# Fitting a minibinder to a tryptophan on a thioredoxin fold

A tryptophan sits in a loop of this bacterial thioredoxin domain-containing protein, just ahead of the family's signature cysteine motif. It belongs to the site covered here by a helical minibinder of 87 residues.

Target sequence: MIPDYTESNFAGIEHGNGVAVIRFHAPWCEPCRRSEHLFDEAVTLFPAAVRAGKVNVMQAPVLAAKYAVWGLPVVLIFKDGREFARISGPQTASVFGEAVHDALL

Starting binder: SKKFDPEKMEKIIEEALKEFKEEGGDVEAFLLELFKEMLSMVSKKEQELVKILIYHWMYDYLKEKGLSEEEVKELVEKTFEKALKEQ

The two are predicted to dock like this:
């Protein structure tokens, strides 16, 4: 189960250590719906220490604004609570894996 | 209803854009009026969602008109901020 985040529970990502991989999406976003399985599959391959999560922008408008989320889907990679990378659009598991590997270095 | 309804707002944008494409006119003026209408339907917390929705629905049209991605973002942001000030 990949947890859902909103403003109410995102503090652990912003004040935590290590790598977190956070997918921003919306229910009306067809590319988001079509590509969700690619992200879900990638998450199963991440090292156990890597946290994963999802943000529905309709439930978390302040987070979407804070991180300047305009196009969807987008995956933000946090390292030690700060944005390390951002991956736009539908992508394969290898793209996410390489970005996670880079963040862990 | 006074609550944010993204499905209803998507239909408003879609219909407005269809009419604008058929009638023509100034795209900046069109975006400004669209923002003003939609921002009147949402709370302050939801204002950024209006920007995301309008960006989503307008992107392909503006790209077809020759704007770069940066120019699309700049135009959408400019008209959003102007609409907020003119409320």

Every structure and binding outcome below is a computer prediction, not a measurement.

That tryptophan is the target's W28. The site also includes a second loop tryptophan, W70, and a helical patch containing V57, M58, P61 and A65. The binder's helix 3 reaches all three. A script picks the edits, always in the binder, and each variant is compared with the template, meaning the best design so far.

## Helix 3 and its neighbours

Would L to F at position 49, with Y to R at position 55, disrupt binding? L49 rests on the target's V57, M58 and P61, and Y55 on its W70 and G71.

Result: Yes, predicted binding is weaker, and the variant has no reliable placement on the target. A bulkier side chain at 49 or a charged one at 55 could each be responsible.

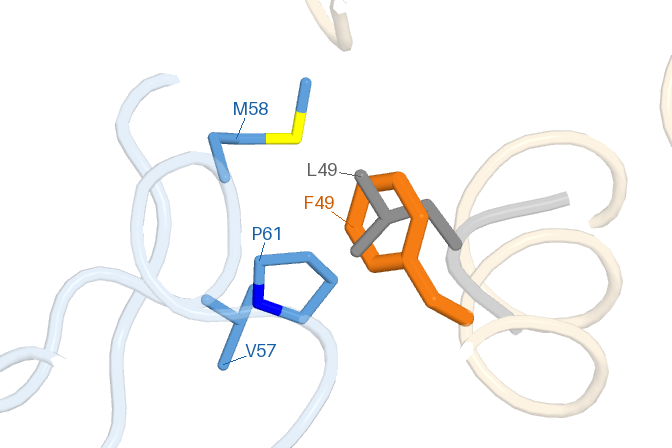
L to F at position 49 beside V57, M58 and P61, with the old side chain gray, the new one orange and target residues blue. The close-ups each come from a single predicted structure, whose polar contacts are dashed; the discussion ignores those that don't recur across predictions.

Is E to K at position 10, with Y to H at position 55, an improvement? E10, in helix 1, has no consistent target contact, while Y55 lies against the W70 loop.

Result: No, a predicted step backward, with the docking uncertain. Histidine's smaller, more polar ring may cover W70 poorly, but the charge reversal at 10 could also matter.

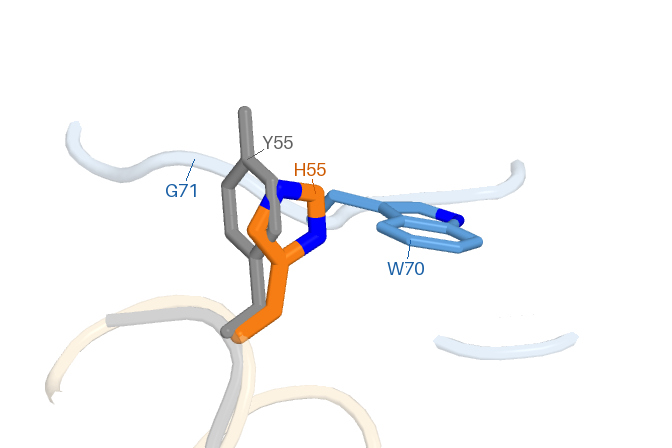
Y to H at position 55 near the target's W70 and G71, overlaid on the template's pose.

Does H to V at position 56 improve complementarity? H56 leans on the target's W28.

Result: No, modelled binding worsens, and no clear binding geometry emerges. A short, branched valine probably cannot replace the flat surface that histidine offers a tryptophan.

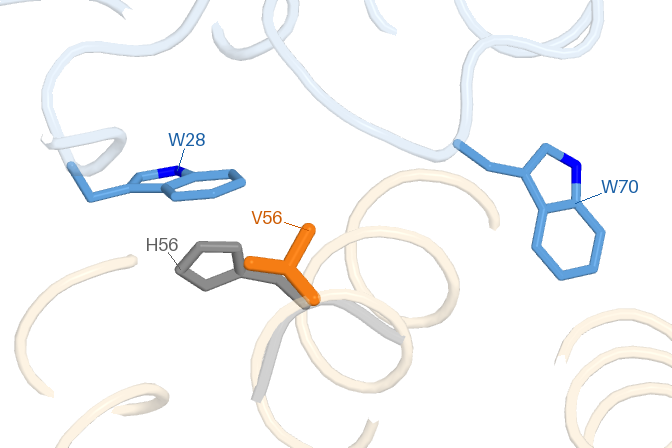
H to V at position 56 near the target's W28 and W70, overlaid on the template's pose.

What's the verdict on F to L at position 4, with E to S at position 10? F4, in a binder loop, touches the target's M58, and E10 has no steady partner.

Result: Unfavourable, with weaker predicted binding and an unsettled position on the target. Aromatic rings pair well with methionine, so losing F4 may hurt, though serine could also destabilize helix 1.

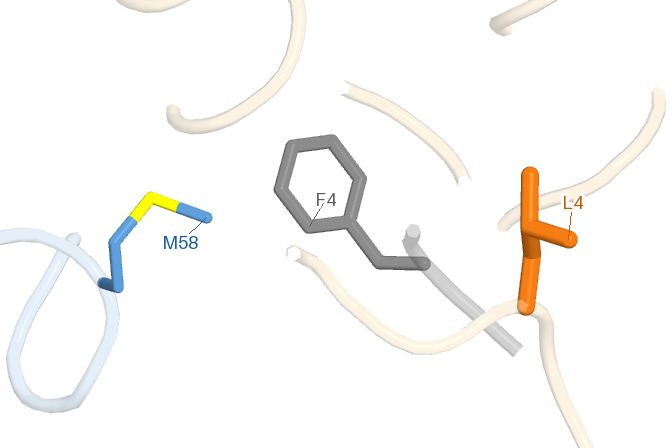
F to L at position 4 beside the target's M58.

Verdict on H to I at position 56, with K to I at position 73? H56 meets the target's W28, and K73, in helix 4, meets its W70.

Result: Detrimental in the prediction, which cannot place the binder with confidence. This echoes valine at 56, although the edit at 73 may share the blame.

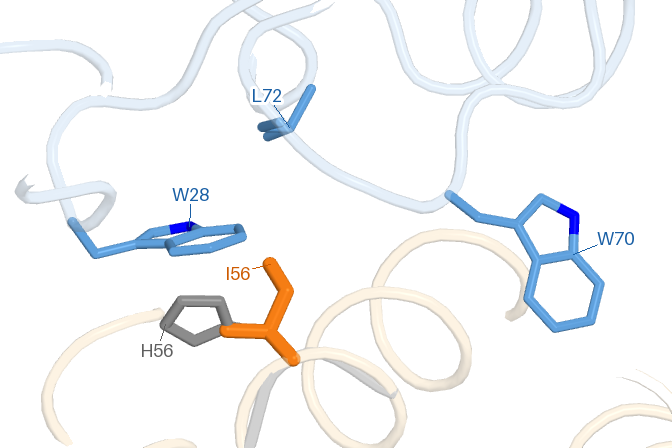
H to I at position 56 near the target's W28, W70 and L72, overlaid on the template's pose.

Would L to V at position 49 disrupt binding? L49 spans the target's V57, M58 and P61.

Result: Yes, binding is expected to suffer, and the pose is doubtful. Valine is still hydrophobic, but it is probably too short for this patch and is less comfortable in a helix.

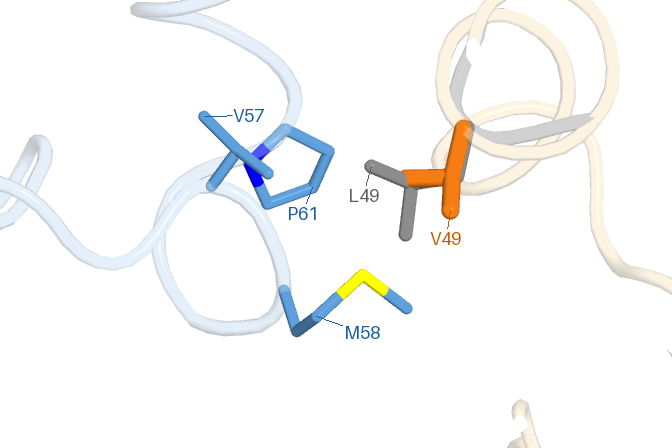
L to V at position 49 near the target's V57, M58 and P61, overlaid on the template's pose.

Is Y to F at position 55 an improvement? The tyrosine covers the target's W70 and G71.

Result: No, the two are predicted to be roughly equal. F55 keeps both contacts, suggesting that the ring does the work and the hydroxyl is dispensable. The template keeps Y55.

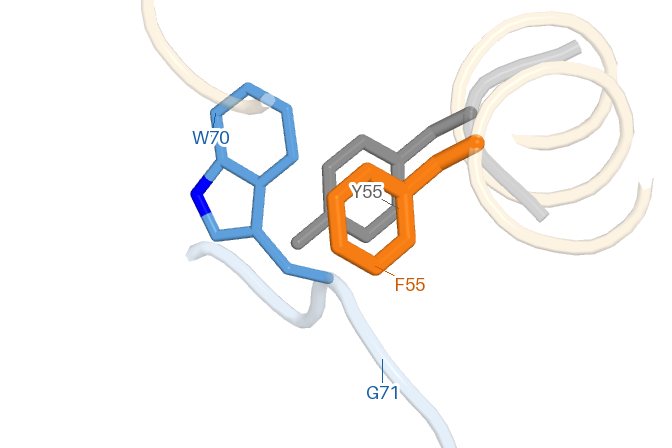
Y to F at position 55 beside the target's W70 and G71.

Does H to M at position 56 improve complementarity? The histidine's partner is the target's W28.

Result: No, computed binding worsens, without a dependable docked arrangement. Methionine has ample reach, so the position seems to need something more specific, perhaps histidine's ring shape or polarity.

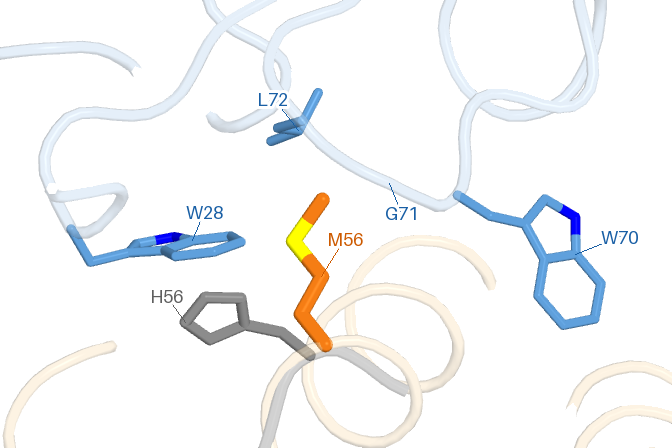
H to M at position 56 near the target's W28, W70, G71 and L72, overlaid on the template's pose.

## The rim at A65 and W70

What's the verdict on E to P at position 48, with E to K at position 77? E48, early in helix 3, touches the target's A65, and E77, in helix 4, touches its W70.

Result: Favourable, as predicted binding improves, and both edits enter the template. P48 and K77 keep the same partners. The binder's K45 now reaches the target's P61, and its K51 hydrogen bonds to the backbone of the target's V69. Proline may steady the start of the helix, and lysine may suit the electron-rich tryptophan ring better than glutamate does. Neither edit is tested alone, so neither can take the credit.

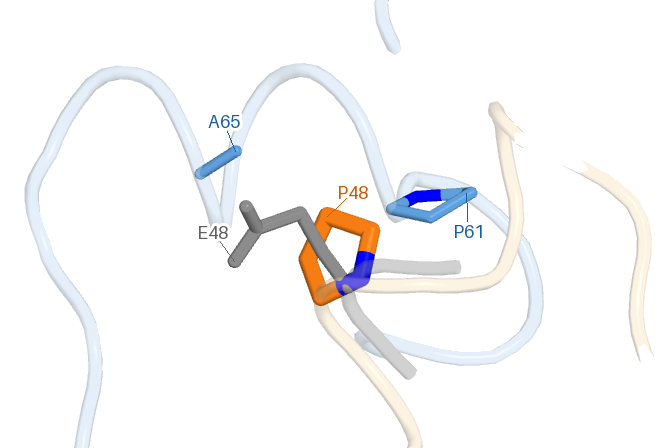
E to P at position 48 beside the target's P61 and A65.

Verdict on K to A at position 73? In the new template, K73 only grazes the target's W70.

Result: Detrimental, with weaker modelled binding. A73 is just as marginal a contact, and the hydrogen bond from the binder's K51 to the target's V69 disappears. The effect may be indirect, since the contacts at 73 do not explain it.

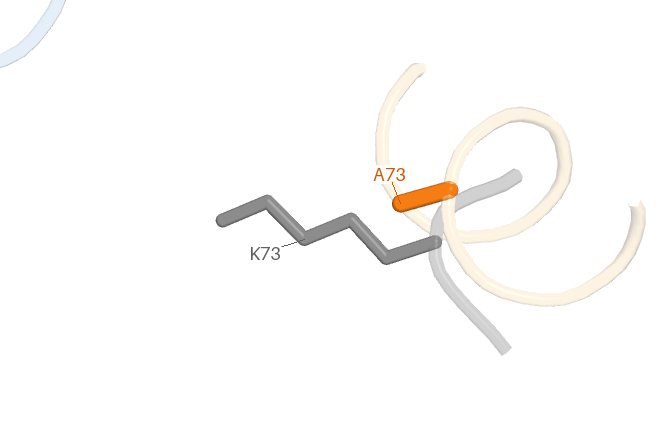
K to A at position 73, with no target residue close enough to draw.

## Around W28

Would L to M at position 53 disrupt binding? L53, in helix 3, sits against the target's W28.

Result: No, it greatly enhances predicted binding, and M53 joins the template. It touches both W28 and M58 on the target, probably because its longer, flexible chain can bridge them. The binder's W57 also comes onto W28. Meanwhile its P6 leaves W28 and its K51 loses the hydrogen bond to V69, so that bond appears not to be essential.

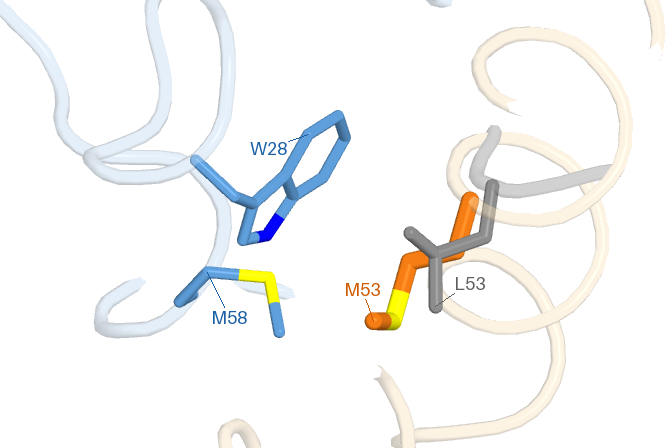
L to M at position 53 beside the target's W28 and M58.

Is M to I at position 53 an improvement? M53 links the target's W28 and M58.

Result: No, the prediction is a step backward. I53 holds W28 but misses M58, and the binder's P6 returns to W28, much as with leucine. Both branched residues fall short, which supports reach as methionine's advantage.

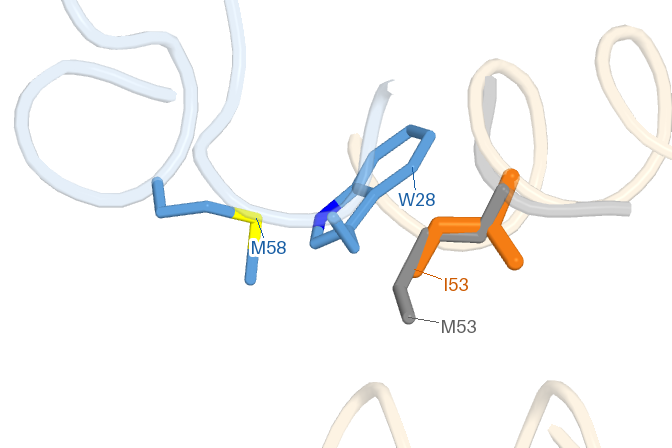
M to I at position 53 beside the target's W28 and M58.

Does E to F at position 10, with I to V at position 52, improve complementarity? In this template E10 touches the target's W28, and I52 nestles among its W28, V69 and L72.

Result: No, computed binding worsens sharply. F10 still meets W28, but V52 loses V69, and the binder's W57 comes off W28. The smaller valine may leave a gap, or the phenylalanine may crowd W57 out; the pair cannot tell us which.

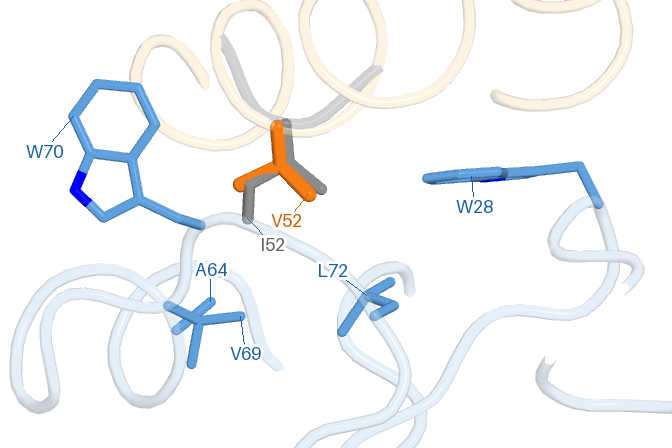
I to V at position 52 among the target's W28, A64, V69, W70 and L72.

## The P61 patch and the tryptophan loops

What's the verdict on L to Y at position 49? L49 still lies across the target's V57, M58 and P61.

Result: Very unfavourable, with much weaker predicted binding and no trustworthy pose. Tyrosine is probably too large and polar for this spot. Together with the valine and phenylalanine variants, this suggests a close fit for leucine.

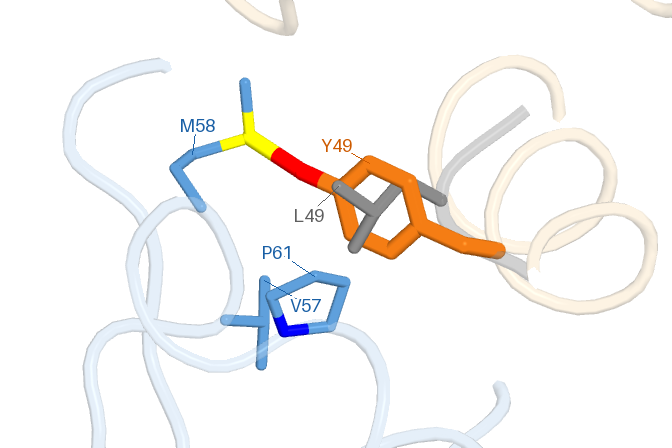
L to Y at position 49 beside the target's V57, M58 and P61.

Verdict on K to R at position 45? K45, in helix 3, contacts the target's P61 and V62.

Result: Beneficial in the prediction, and R45 is carried forward. It keeps P61, gives up V62 and forms a salt bridge with the target's E7. Arginine's longer reach and broad charged tip likely allow a pairing that lysine misses.

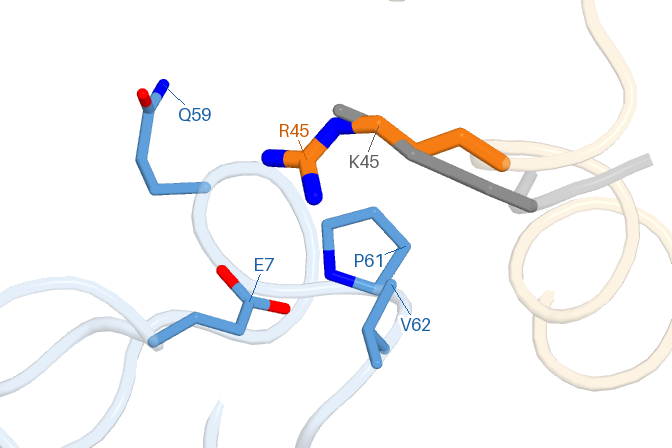
K to R at position 45 near the target's E7, Q59, P61 and V62.

Would Y to M at position 55 disrupt binding? Y55 remains against the target's W70 and G71.

Result: Yes, modelled binding is severely disrupted, and the binder's placement becomes uncertain. Since phenylalanine is tolerated, the likely need is a broad aromatic ring, which can lie close over a glycine backbone.

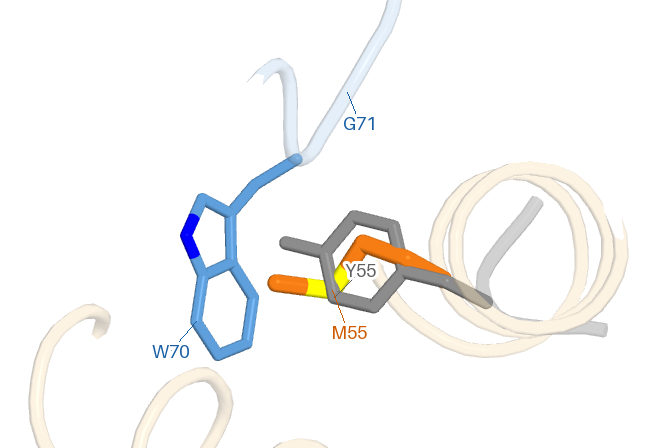
Y to M at position 55 beside the target's W70 and G71.

Is H to V at position 56 an improvement on the current template? H56 now touches the target's C29 as well as W28.

Result: No, a large predicted step backward. V56 keeps W28 but trades C29 for G71. The binder's E10, I52 and W57 all lose W28, while P6 regains it and K51 recovers its hydrogen bond to the target's V69. Histidine seems to support the whole arrangement around W28.

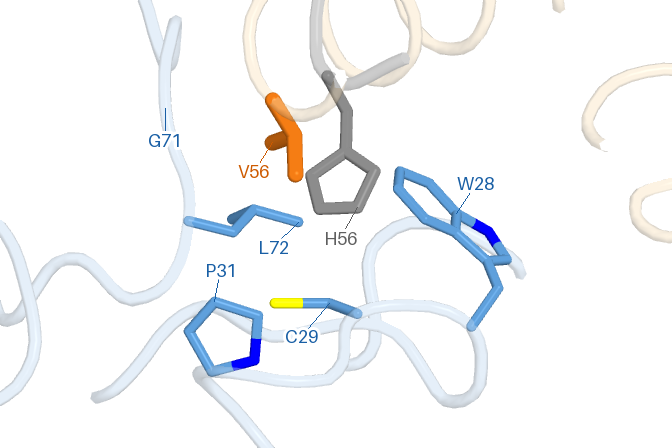
H to V at position 56 among the target's W28, C29, P31, G71 and L72.

Does R to F at position 45 improve complementarity? R45 pairs with the target's E7 and rests on its P61.

Result: No, expected binding worsens. F45 cannot form the salt bridge and only brushes P61 and V62, so charge and reach appear to count for more here than hydrophobic bulk.

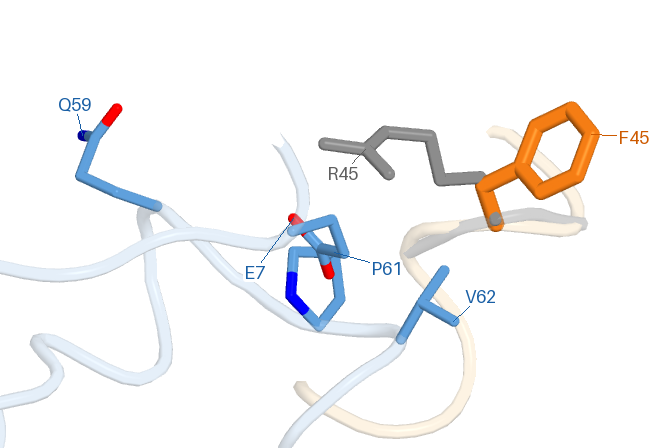
R to F at position 45 near the target's E7, Q59, P61 and V62.

## What this target wants

The best design carries four edits: K to R at position 45, E to P at 48, L to M at 53 and E to K at 77. It is predicted to bind far better than the start, with a confidently modelled interface.

Final binder: SKKFDPEKMEKIIEEALKEFKEEGGDVEAFLLELFKEMLSMVSKREQPLVKIMIYHWMYDYLKEKGLSEEEVKELVKKTFEKALKEQ

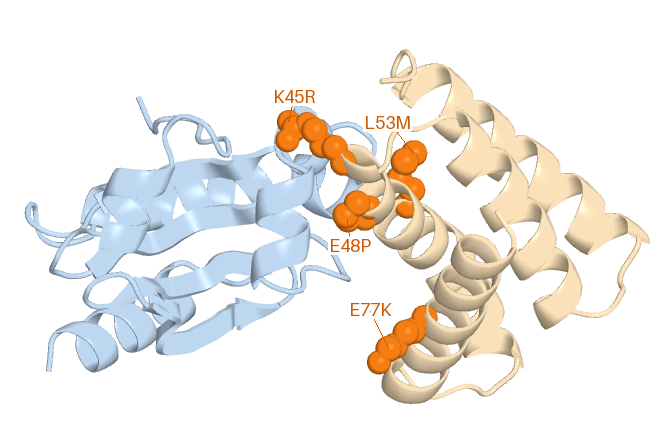
The final complex, with the target pale blue, the binder pale orange and the side chains that differ from the start as orange spheres.

The predictions favor a binder that surrounds the target's W28, here with E10, I52, M53, H56 and W57. Position 53 does best with a long, flexible methionine that also reaches the target's M58, and 56 with histidine. On the helical patch, they favor leucine at 49 and an arginine at 45 that can reach the target's E7. Against the target's W70 and G71, position 55 wants tyrosine or phenylalanine, and lysine at 73 fares better than alanine. P48 and K77 are supported only as a pair, and the case for keeping F4 and I52 also rests on paired edits.

The predictions argue against valine or tyrosine at 49, branched side chains at 53, aliphatic replacements for the rings at 55 and 56, and trading the charge at 45 for a phenyl ring. Throughout, they reward the right length and shape over hydrophobicity alone.